# Fitting a nanobody to ribosomal protein uL22

The starting design is a 121-residue nanobody (VHH) that sits against a helix and a neighbouring strand of its target, large ribosomal subunit protein uL22 from Caenorhabditis elegans. All structures and binding changes described here are a computational model's predictions, not laboratory observations.

Target sequence: MTKVHYSRAPENSTKSCKARGSDLRVHFKNTHEAAMALRGMPLRRAQAFLNHVKEHKEIVPFRRFHGGIGRAAQTKQWNTTQGRWPVKSADFLLDLLKNAESNAEYKGLDVDHLVIEHINVQRAAKLRRRTYRAHGRINPYMSSPCHIEVILAEKEDVVSKPTDDAAPKVKKESKRKQRRQLARGEF

Starting design: QVQLVESGGGLVQAGGSLRLSCAASGFTSDIYLMGWYRQAPGKQRELVAAISRHGIENYADFVKGRFTISRGNAKNTVYLQMNSLSVEDTAVYYCATISRPTYRVDEMDYWGQGTQVTVSS

In silico complex, binder last:
Amino acid sequence: MTKVHYSRAPENSTKSCKARGSDLRVHFKNTHEAAMALRGMPLRRAQAFLNHVKEHKEIVPFRRFHGGIGRAAQTKQWNTTQGRWPVKSADFLLDLLKNAESNAEYKGLDVDHLVIEHINVQRAAKLRRRTYRAHGRINPYMSSPCHIEVILAEKEDVVSKPTDDAAPKVKKESKRKQRRQLARGEF
Amino acid sequence: QVQLVESGGGLVQAGGSLRLSCAASGFTSDIYLMGWYRQAPGKQRELVAAISRHGIENYADFVKGRFTISRGNAKNTVYLQMNSLSVEDTAVYYCATISRPTYRVDEMDYWGQGTQVTVSS
Repeated sequence: MTKVHYSRAPENSTKSCKARGSDLRVHFKNTHEAAMALRGMPLRRAQAFLNHVKEHKEIVPFRRFHGGIGRAAQTKQWNTTQGRWPVKSADFLLDLLKNAESNAEYKGLDVDHLVIEHINVQRAAKLRRRTYRAHGRINPYMSSPCHIEVILAEKEDVVSKPTDDAAPKVKKESKRKQRRQLARGEF
Repeated sequence: QVQLVESGGGLVQAGGSLRLSCAASGFTSDIYLMGWYRQAPGKQRELVAAISRHGIENYADFVKGRFTISRGNAKNTVYLQMNSLSVEDTAVYYCATISRPTYRVDEMDYWGQGTQVTVSS
């Protein structure tokens, strides 16, 4: 049958959840680049990243649709030179992640261990505007709407946010810590 | 005053379709999430589908692609198109909303009165 499915099934459907949006009025190319940056991120990191993009504190690398865009220093963290801050796309993707998170909470998943297993952006049918061509018409219509979908899956905590050195990183970790790993080299 | 008005419930044969609608009025701020929940006799109320103010959809696993949630042209109207219905879909279906910036389904602010959906075999 012709059911429309997410473009990939989750590895374990009981430890995952999904969200999608169809015919969203947000530009495909910008959204695609932002979504590419999110793949594989822990959910919490992805949400923080998107909020930072909206504040211009982190940049989305533009690796595919980068014609004519300038360089930016923030792209250094991505080992590239071109990027932008697509605020509207970030807002839509953040909305997508928050909805998927809510579904995960409802299923009883541990939201602090969720990772973006899959995220995809597809072009949607363009909205056609009705203008008669005699004048001022030429707007190929700027709408390049898209479909977006995400699958979050509960995974072991591997790349959490940095912090779990939870340990009192400030307190006693002076130099003595190093000896443990460097001194004998026997880990 | 806030009101959620549901419609579209009824009796349908297995394999059939129904379209539920919910119109929300009386809200002074944006509605962040609108959703459909159902409760069958003797069971707990469960999420069926939800849609955000930007149009992000999510669905419970049991929907399996059979239902589609959508917004009407006015952003305070939501629809649930239910296809391929089975007897197990028989329940009271409730519309619910959140008008605060949260997406937690257990924090729904307002609920409709419910509309009965009965699927016969």

Residues are numbered sequentially along each chain, not by an antibody scheme.

In the binder's CDR2 loop, Ser52 and His54 hydrogen-bond to target Asp95 and Asp91, respectively, while Ile56 rests against target Asp95, Leu96, Asn99 and Ile148. Binder Glu57 pairs backbone to backbone with target Arg20, and binder Asn58 hydrogen-bonds to target Asn99.

CDR3 continues along the helix: its Tyr103 lies over target Asp95, Lys98 and Asn99, its Arg104 forms a salt bridge with target Glu105, and its Val105 meets target Tyr106. From the framework, Leu47 also contacts target Tyr106, and Asp61 pairs with target Lys107.

Each candidate is built on the best design so far and compared with it.

## Around target Asp95 and Asn99

Q: Should I prioritize Gly55Asp when choosing which binders to make?

A: No, deprioritize it; predicted binding falls. Binder Gly55 only grazes target Arg20, Gly21, Ser22 and Leu24, and with aspartate there the binder cannot be placed reliably. An extra negative charge may be unwelcome in a loop facing target Asp91 and Asp95. Glycine stays.

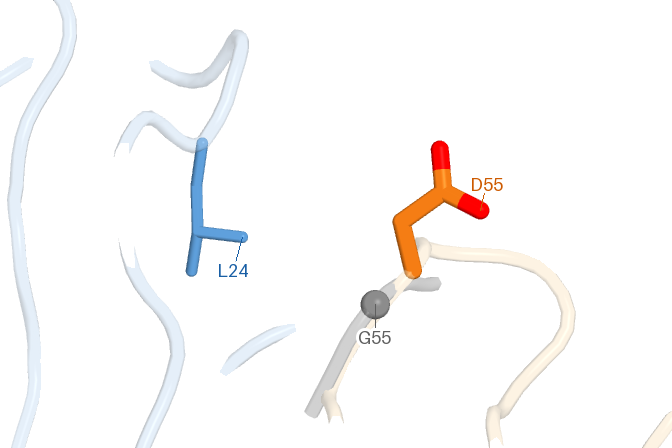
Gly55Asp beside target Leu24, with the old side chain in gray, the new one in orange and the target in blue. Throughout, dashed lines are the polar contacts of just the one model drawn; the text counts only contacts that most of the models share.

Q: What happens to affinity for the target when His54Phe is introduced?

A: Predicted affinity holds about steady. Phenylalanine lies against target Phe92 and Asp95 as histidine does, but cannot hydrogen-bond to target Asp91. Elsewhere, binder Ile56 gains contact with target Arg20, while binder Arg104 loses its salt bridge. Such gains and losses may cancel, and the change is not kept.

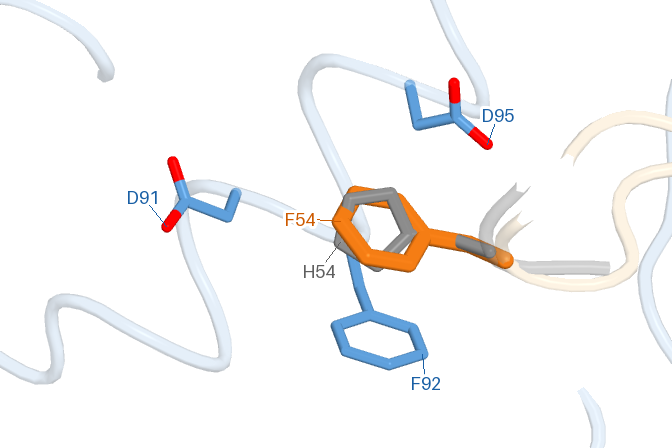
His54Phe with target Asp91, Phe92 and Asp95.

Q: Does Ser52His + Tyr103Asp strengthen or weaken the complex?

A: It weakens the modelled complex greatly. Both original residues hydrogen-bond to target Asp95, and this candidate has no dependable binding arrangement. Histidine may crowd the serine's place, while aspartate removes a ring and could repel target Asp95. Their effects cannot be separated, and both are dropped.

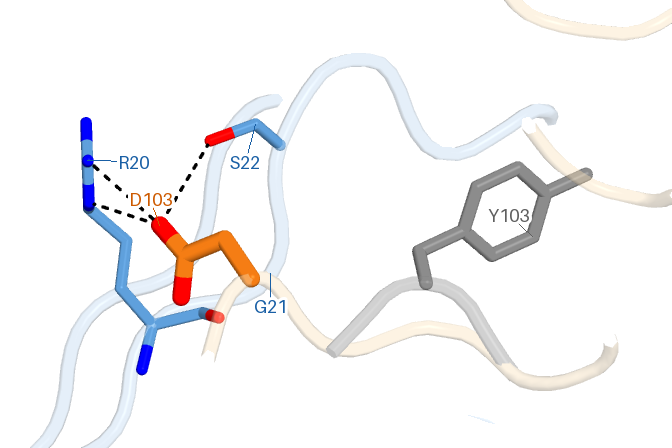
Tyr103Asp with target Arg20, Gly21 and Ser22, the old binder overlaid on the new pose.

Q: Where does His54Arg + Asn58Leu stand relative to the best design so far?

A: Behind it in predicted binding. The candidate's placement is too uncertain to read contacts from. A leucine side chain cannot reproduce the hydrogen bond from binder Asn58 to target Asn99, a plausible cost, but this pair alone cannot show which change is responsible. The candidate is set aside.

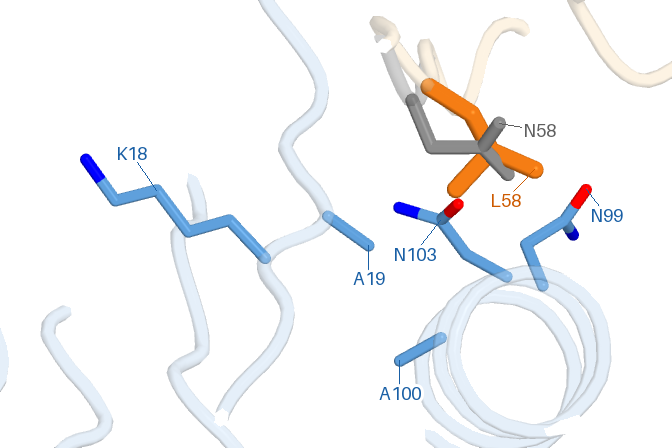
Asn58Leu among target Lys18, Ala19, Asn99, Ala100 and Asn103.

## CDR3 and the CDR2 turn

Q: Can you tell me whether Thr102Asp improves or worsens binding?

A: It improves predicted binding slightly. Binder Thr102 has no consistent target contact, whereas aspartate just reaches target Lys98, suggesting a mild attraction between opposite charges. Next door, binder Tyr103 trades packing on target Asp95 and Asn99 for hydrogen bonds to target Lys98 and Asn99. Thr102Asp is carried forward.

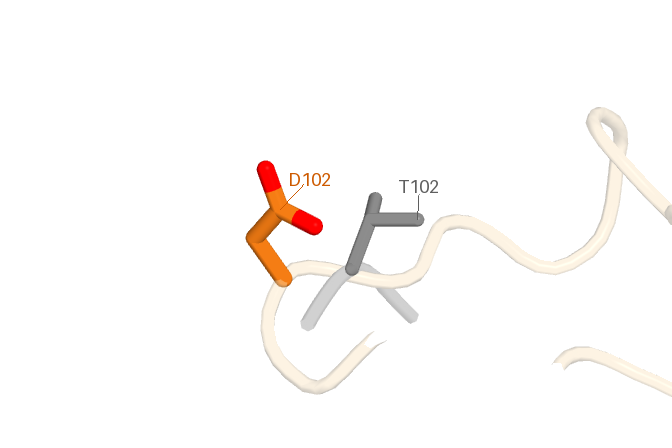
Thr102Asp, with no target residue near enough to draw.

Q: Does Arg104Ser make the binder–target association less stable?

A: No, computed stability is about the same. Arginine's packing and salt bridge with target Glu105 give way to a serine hydrogen bond with the same residue, and binder Tyr103 and Val105 gain contacts with target Ser102. A positive charge seems dispensable here, but with no gain the change is not kept.

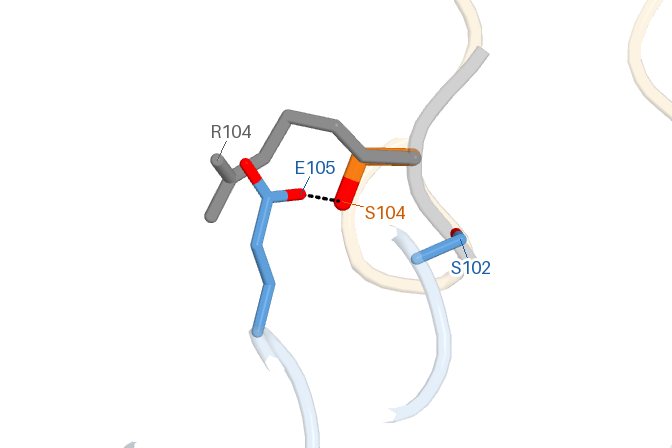
Arg104Ser with target Ser102 and Glu105, the old binder overlaid on the new pose.

Q: Should I prioritize His54Arg + Arg104Lys?

A: Yes; predicted binding rises sharply. Binder His54, which by now hydrogen-bonds to target Asp95, gives way to an arginine whose packing extends beyond target Phe92 and Asp95 to Asp91. Binder Lys104 still lies against target Glu105, though without arginine's salt bridge in this model.

A long, positive side chain plausibly suits the acidic patch facing binder position 54, although this pair does not isolate it. The result also casts suspicion on Asn58Leu in the earlier pairing. His54Arg and Arg104Lys are both carried forward.

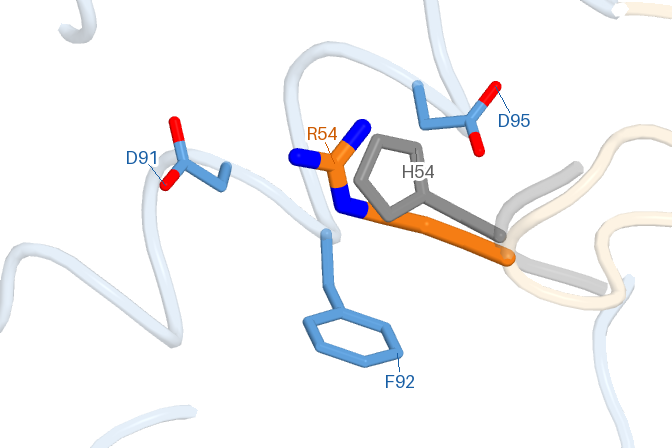
His54Arg with target Asp91, Phe92 and Asp95, the old binder overlaid on the new pose.

Q: What happens to affinity when Gly55Arg is introduced?

A: Predicted affinity rises slightly. Like glycine, arginine only brushes target Arg20, Gly21 and Leu24, so its own contacts explain little. Neighbouring binder Arg54 gains a backbone hydrogen bond to target Asp95, perhaps through a small shift of the loop. Since aspartate fares worse here, the loop's net charge may also matter. Gly55Arg is kept.

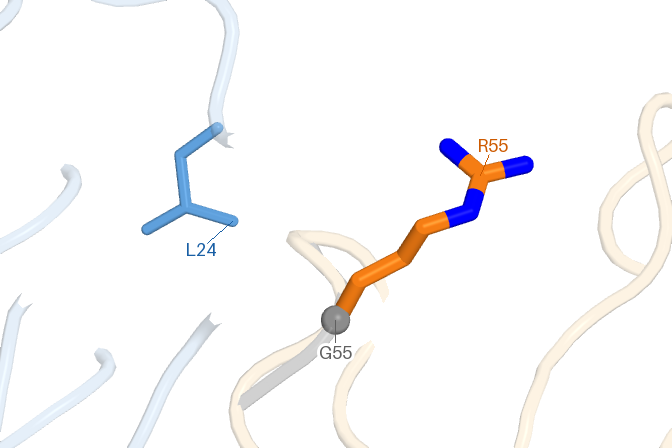
Gly55Arg beside target Leu24.

Q: Does Asp106Asn strengthen or weaken the complex?

A: It does neither appreciably, by prediction. Binder Asp106 rests on target Tyr106, which asparagine hardly reaches. Binder Arg54 loses its backbone hydrogen bond, while others appear, including one from binder Arg55 to the backbone of target Asp23. The exchange looks even, and aspartate stays.

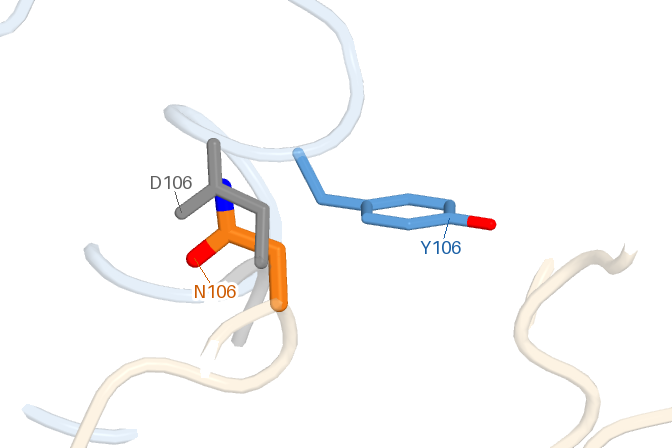
Asp106Asn beside target Tyr106.

## The helix face from target Asp95 to Tyr106

Q: Would you tell me where Ile51Gln + Ile56Tyr stands relative to the best design so far?

A: Far behind it in predicted binding. Binder Ile51 makes no lasting target contact, but Ile56 nestles among target Asp95, Leu96, Asn99 and Ile148, and the candidate finds no trustworthy placement. Tyrosine may fit that site poorly, or glutamine may disturb the loop's support within the nanobody. Neither change is kept.

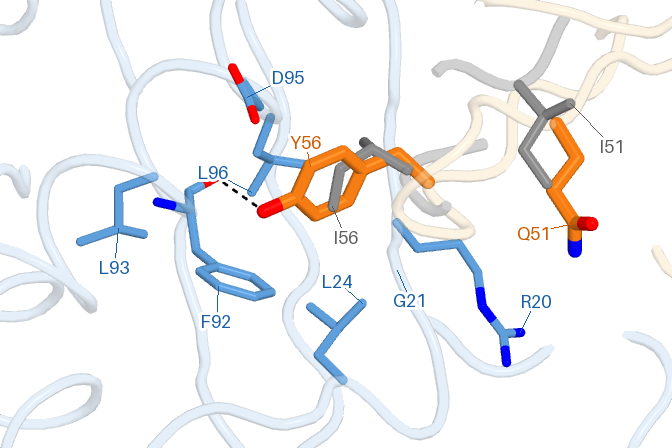
Ile51Gln + Ile56Tyr with target residues including Arg20, Leu24, Phe92, Asp95 and Leu96.

Q: Can you tell me whether Lys104Asn + Val105Thr improves or worsens binding?

A: It worsens predicted binding greatly. In the best design so far, binder Lys104 now forms a salt bridge with target Glu105, and binder Val105 sits against target Ser102 and Tyr106. The candidate's own contacts are uncertain. Because serine is tolerated at position 104 in an earlier design, suspicion leans toward threonine putting a hydroxyl into a nonpolar contact, though that is not isolated. Both are dropped.

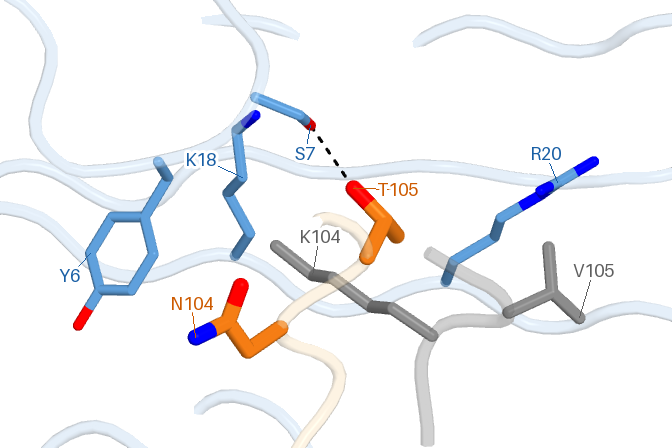
Lys104Asn + Val105Thr with target Tyr6, Ser7, Lys18 and Arg20, the old binder overlaid on the new pose.

Q: Does Arg53Asn make the association less stable?

A: Yes, the modelled association becomes less stable. Binder Arg53 only skims target Asp95, and asparagine makes no regular contact. Although binder Tyr32 gains contacts, binder Arg54 and Ile56 lose their backbone hydrogen bonds to target Asp95 and Asn99. Arginine may help through longer-range attraction or by shaping the loop, and it stays.

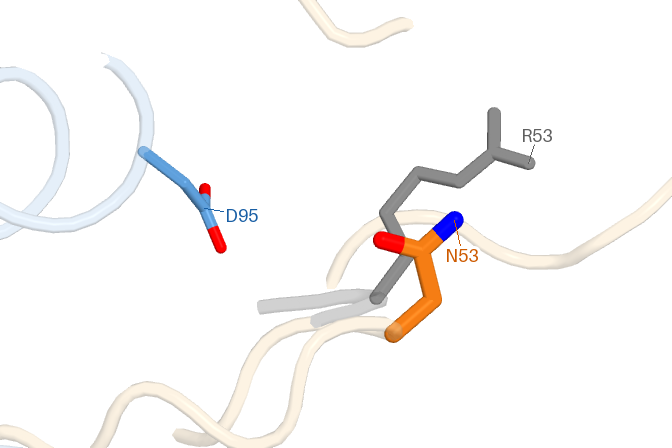
Arg53Asn near target Asp95.

Q: Should I prioritize Val105Leu when choosing what to make?

A: Yes; predicted binding rises. Leucine touches the same target residues as valine, Ser102 and Tyr106, so no new partner explains the gain. The longer nonpolar side chain probably covers the tyrosine ring more fully. Val105Leu is carried forward.

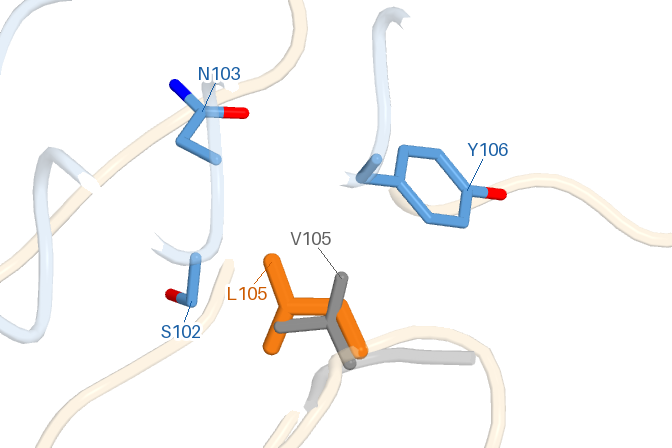
Val105Leu with target Ser102, Asn103 and Tyr106.

## The acidic patch and the adjoining nonpolar site

Q: What happens to affinity when Arg54Leu is introduced?

A: Predicted affinity falls. In the best design so far, binder Arg54 forms salt bridges with target Asp91 and Asp95. Leucine still lies against target Phe92 and Asp95 but cannot pair with either charge. This single change suggests that arginine's charge adds something beyond packing, and arginine stays.

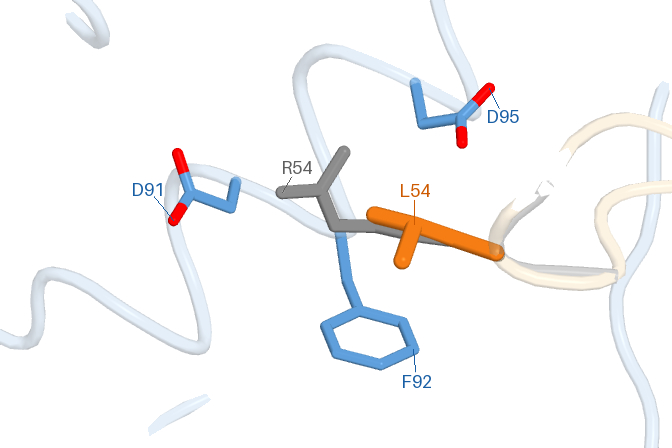
Arg54Leu with target Asp91, Phe92 and Asp95.

Q: Does Arg54Gly + Ile56Phe strengthen or weaken the complex?

A: It weakens the modelled complex. Phenylalanine keeps isoleucine's partners and also reaches target Gly21, Leu24 and Phe92. Glycine, however, gives up arginine's salt bridges, and binder Ser52 loses its hydrogen bond to target Asp95. Broader packing apparently fails to repay those losses, though phenylalanine's own effect is unknown. Neither change is kept.

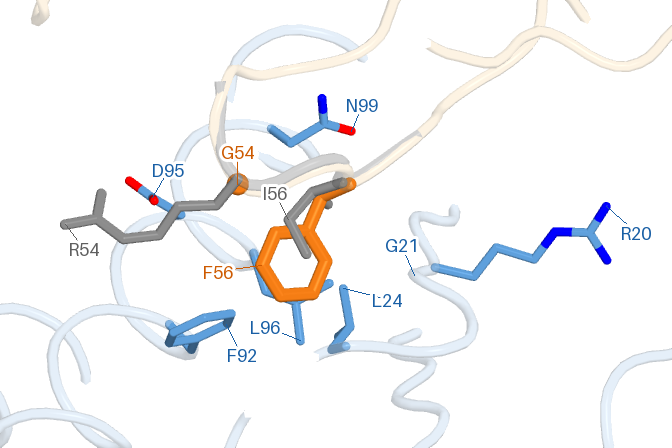
Arg54Gly + Ile56Phe with target residues including Leu24, Phe92, Asp95, Leu96 and Asn99.

Q: Where does Ile56Asn + Tyr103Ser stand relative to the best design so far?

A: Far behind it in predicted binding. Binder Ile56 covers target Leu96 and Ile148, while binder Tyr103 lies along target Lys98 and Ser102. With small polar residues in both places, no convincing complex emerges, probably because CDR2 and CDR3 lose packing surface together. The share of each is unknown, and both are dropped.

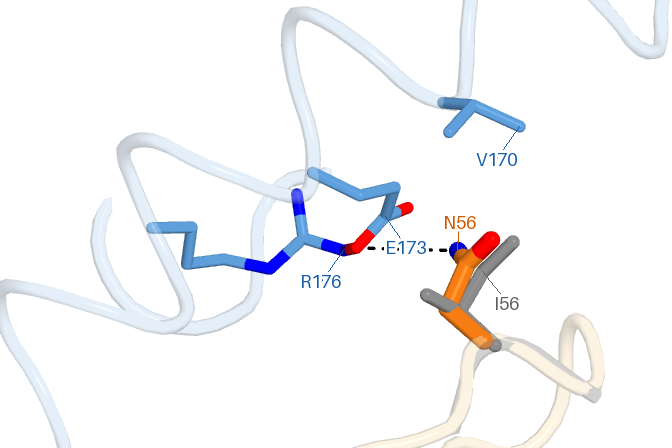
Ile56Asn with target Val170, Glu173 and Arg176, the old binder overlaid on the new pose.

## The whole interface

The best design overall carries His54Arg + Gly55Arg + Thr102Asp + Arg104Lys + Val105Leu. It is predicted to bind far better than the starting design, and its interface is modelled with confidence.

Final design: QVQLVESGGGLVQAGGSLRLSCAASGFTSDIYLMGWYRQAPGKQRELVAAISRRRIENYADFVKGRFTISRGNAKNTVYLQMNSLSVEDTAVYYCATISRPDYKLDEMDYWGQGTQVTVSS

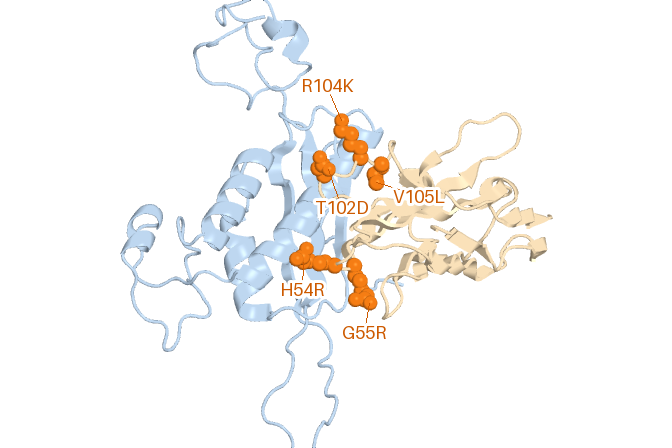
The final complex, with the target in pale blue, the binder in pale orange and side chains that differ from the start as orange spheres.

In CDR2, the predictions favor a long, positive side chain at position 54, facing target Asp91 and Asp95, supported by arginine at 53 and, slightly, at 55. They favor retaining nonpolar Ile56 against target Leu96 and Ile148, with binder Ser52 and Asn58 as hydrogen-bond partners, although these positions are changed only in pairs.

In CDR3, they favor keeping aromatic Tyr103 and placing leucine at 105 against target Tyr106. Aspartate at binder position 102 helps slightly, while 104 accepts a basic or small polar partner for target Glu105. Binder Leu47, Glu57 and Asp61 hold their contacts in the final model but are untested.

The predictions argue against aspartate at binder position 55, asparagine at 53 and leucine at 54. The largest predicted losses come from paired changes that put a more polar side chain at 56, 103 or 105, so the favored binder preserves that packing while offering positive charge to the target's acidic patch.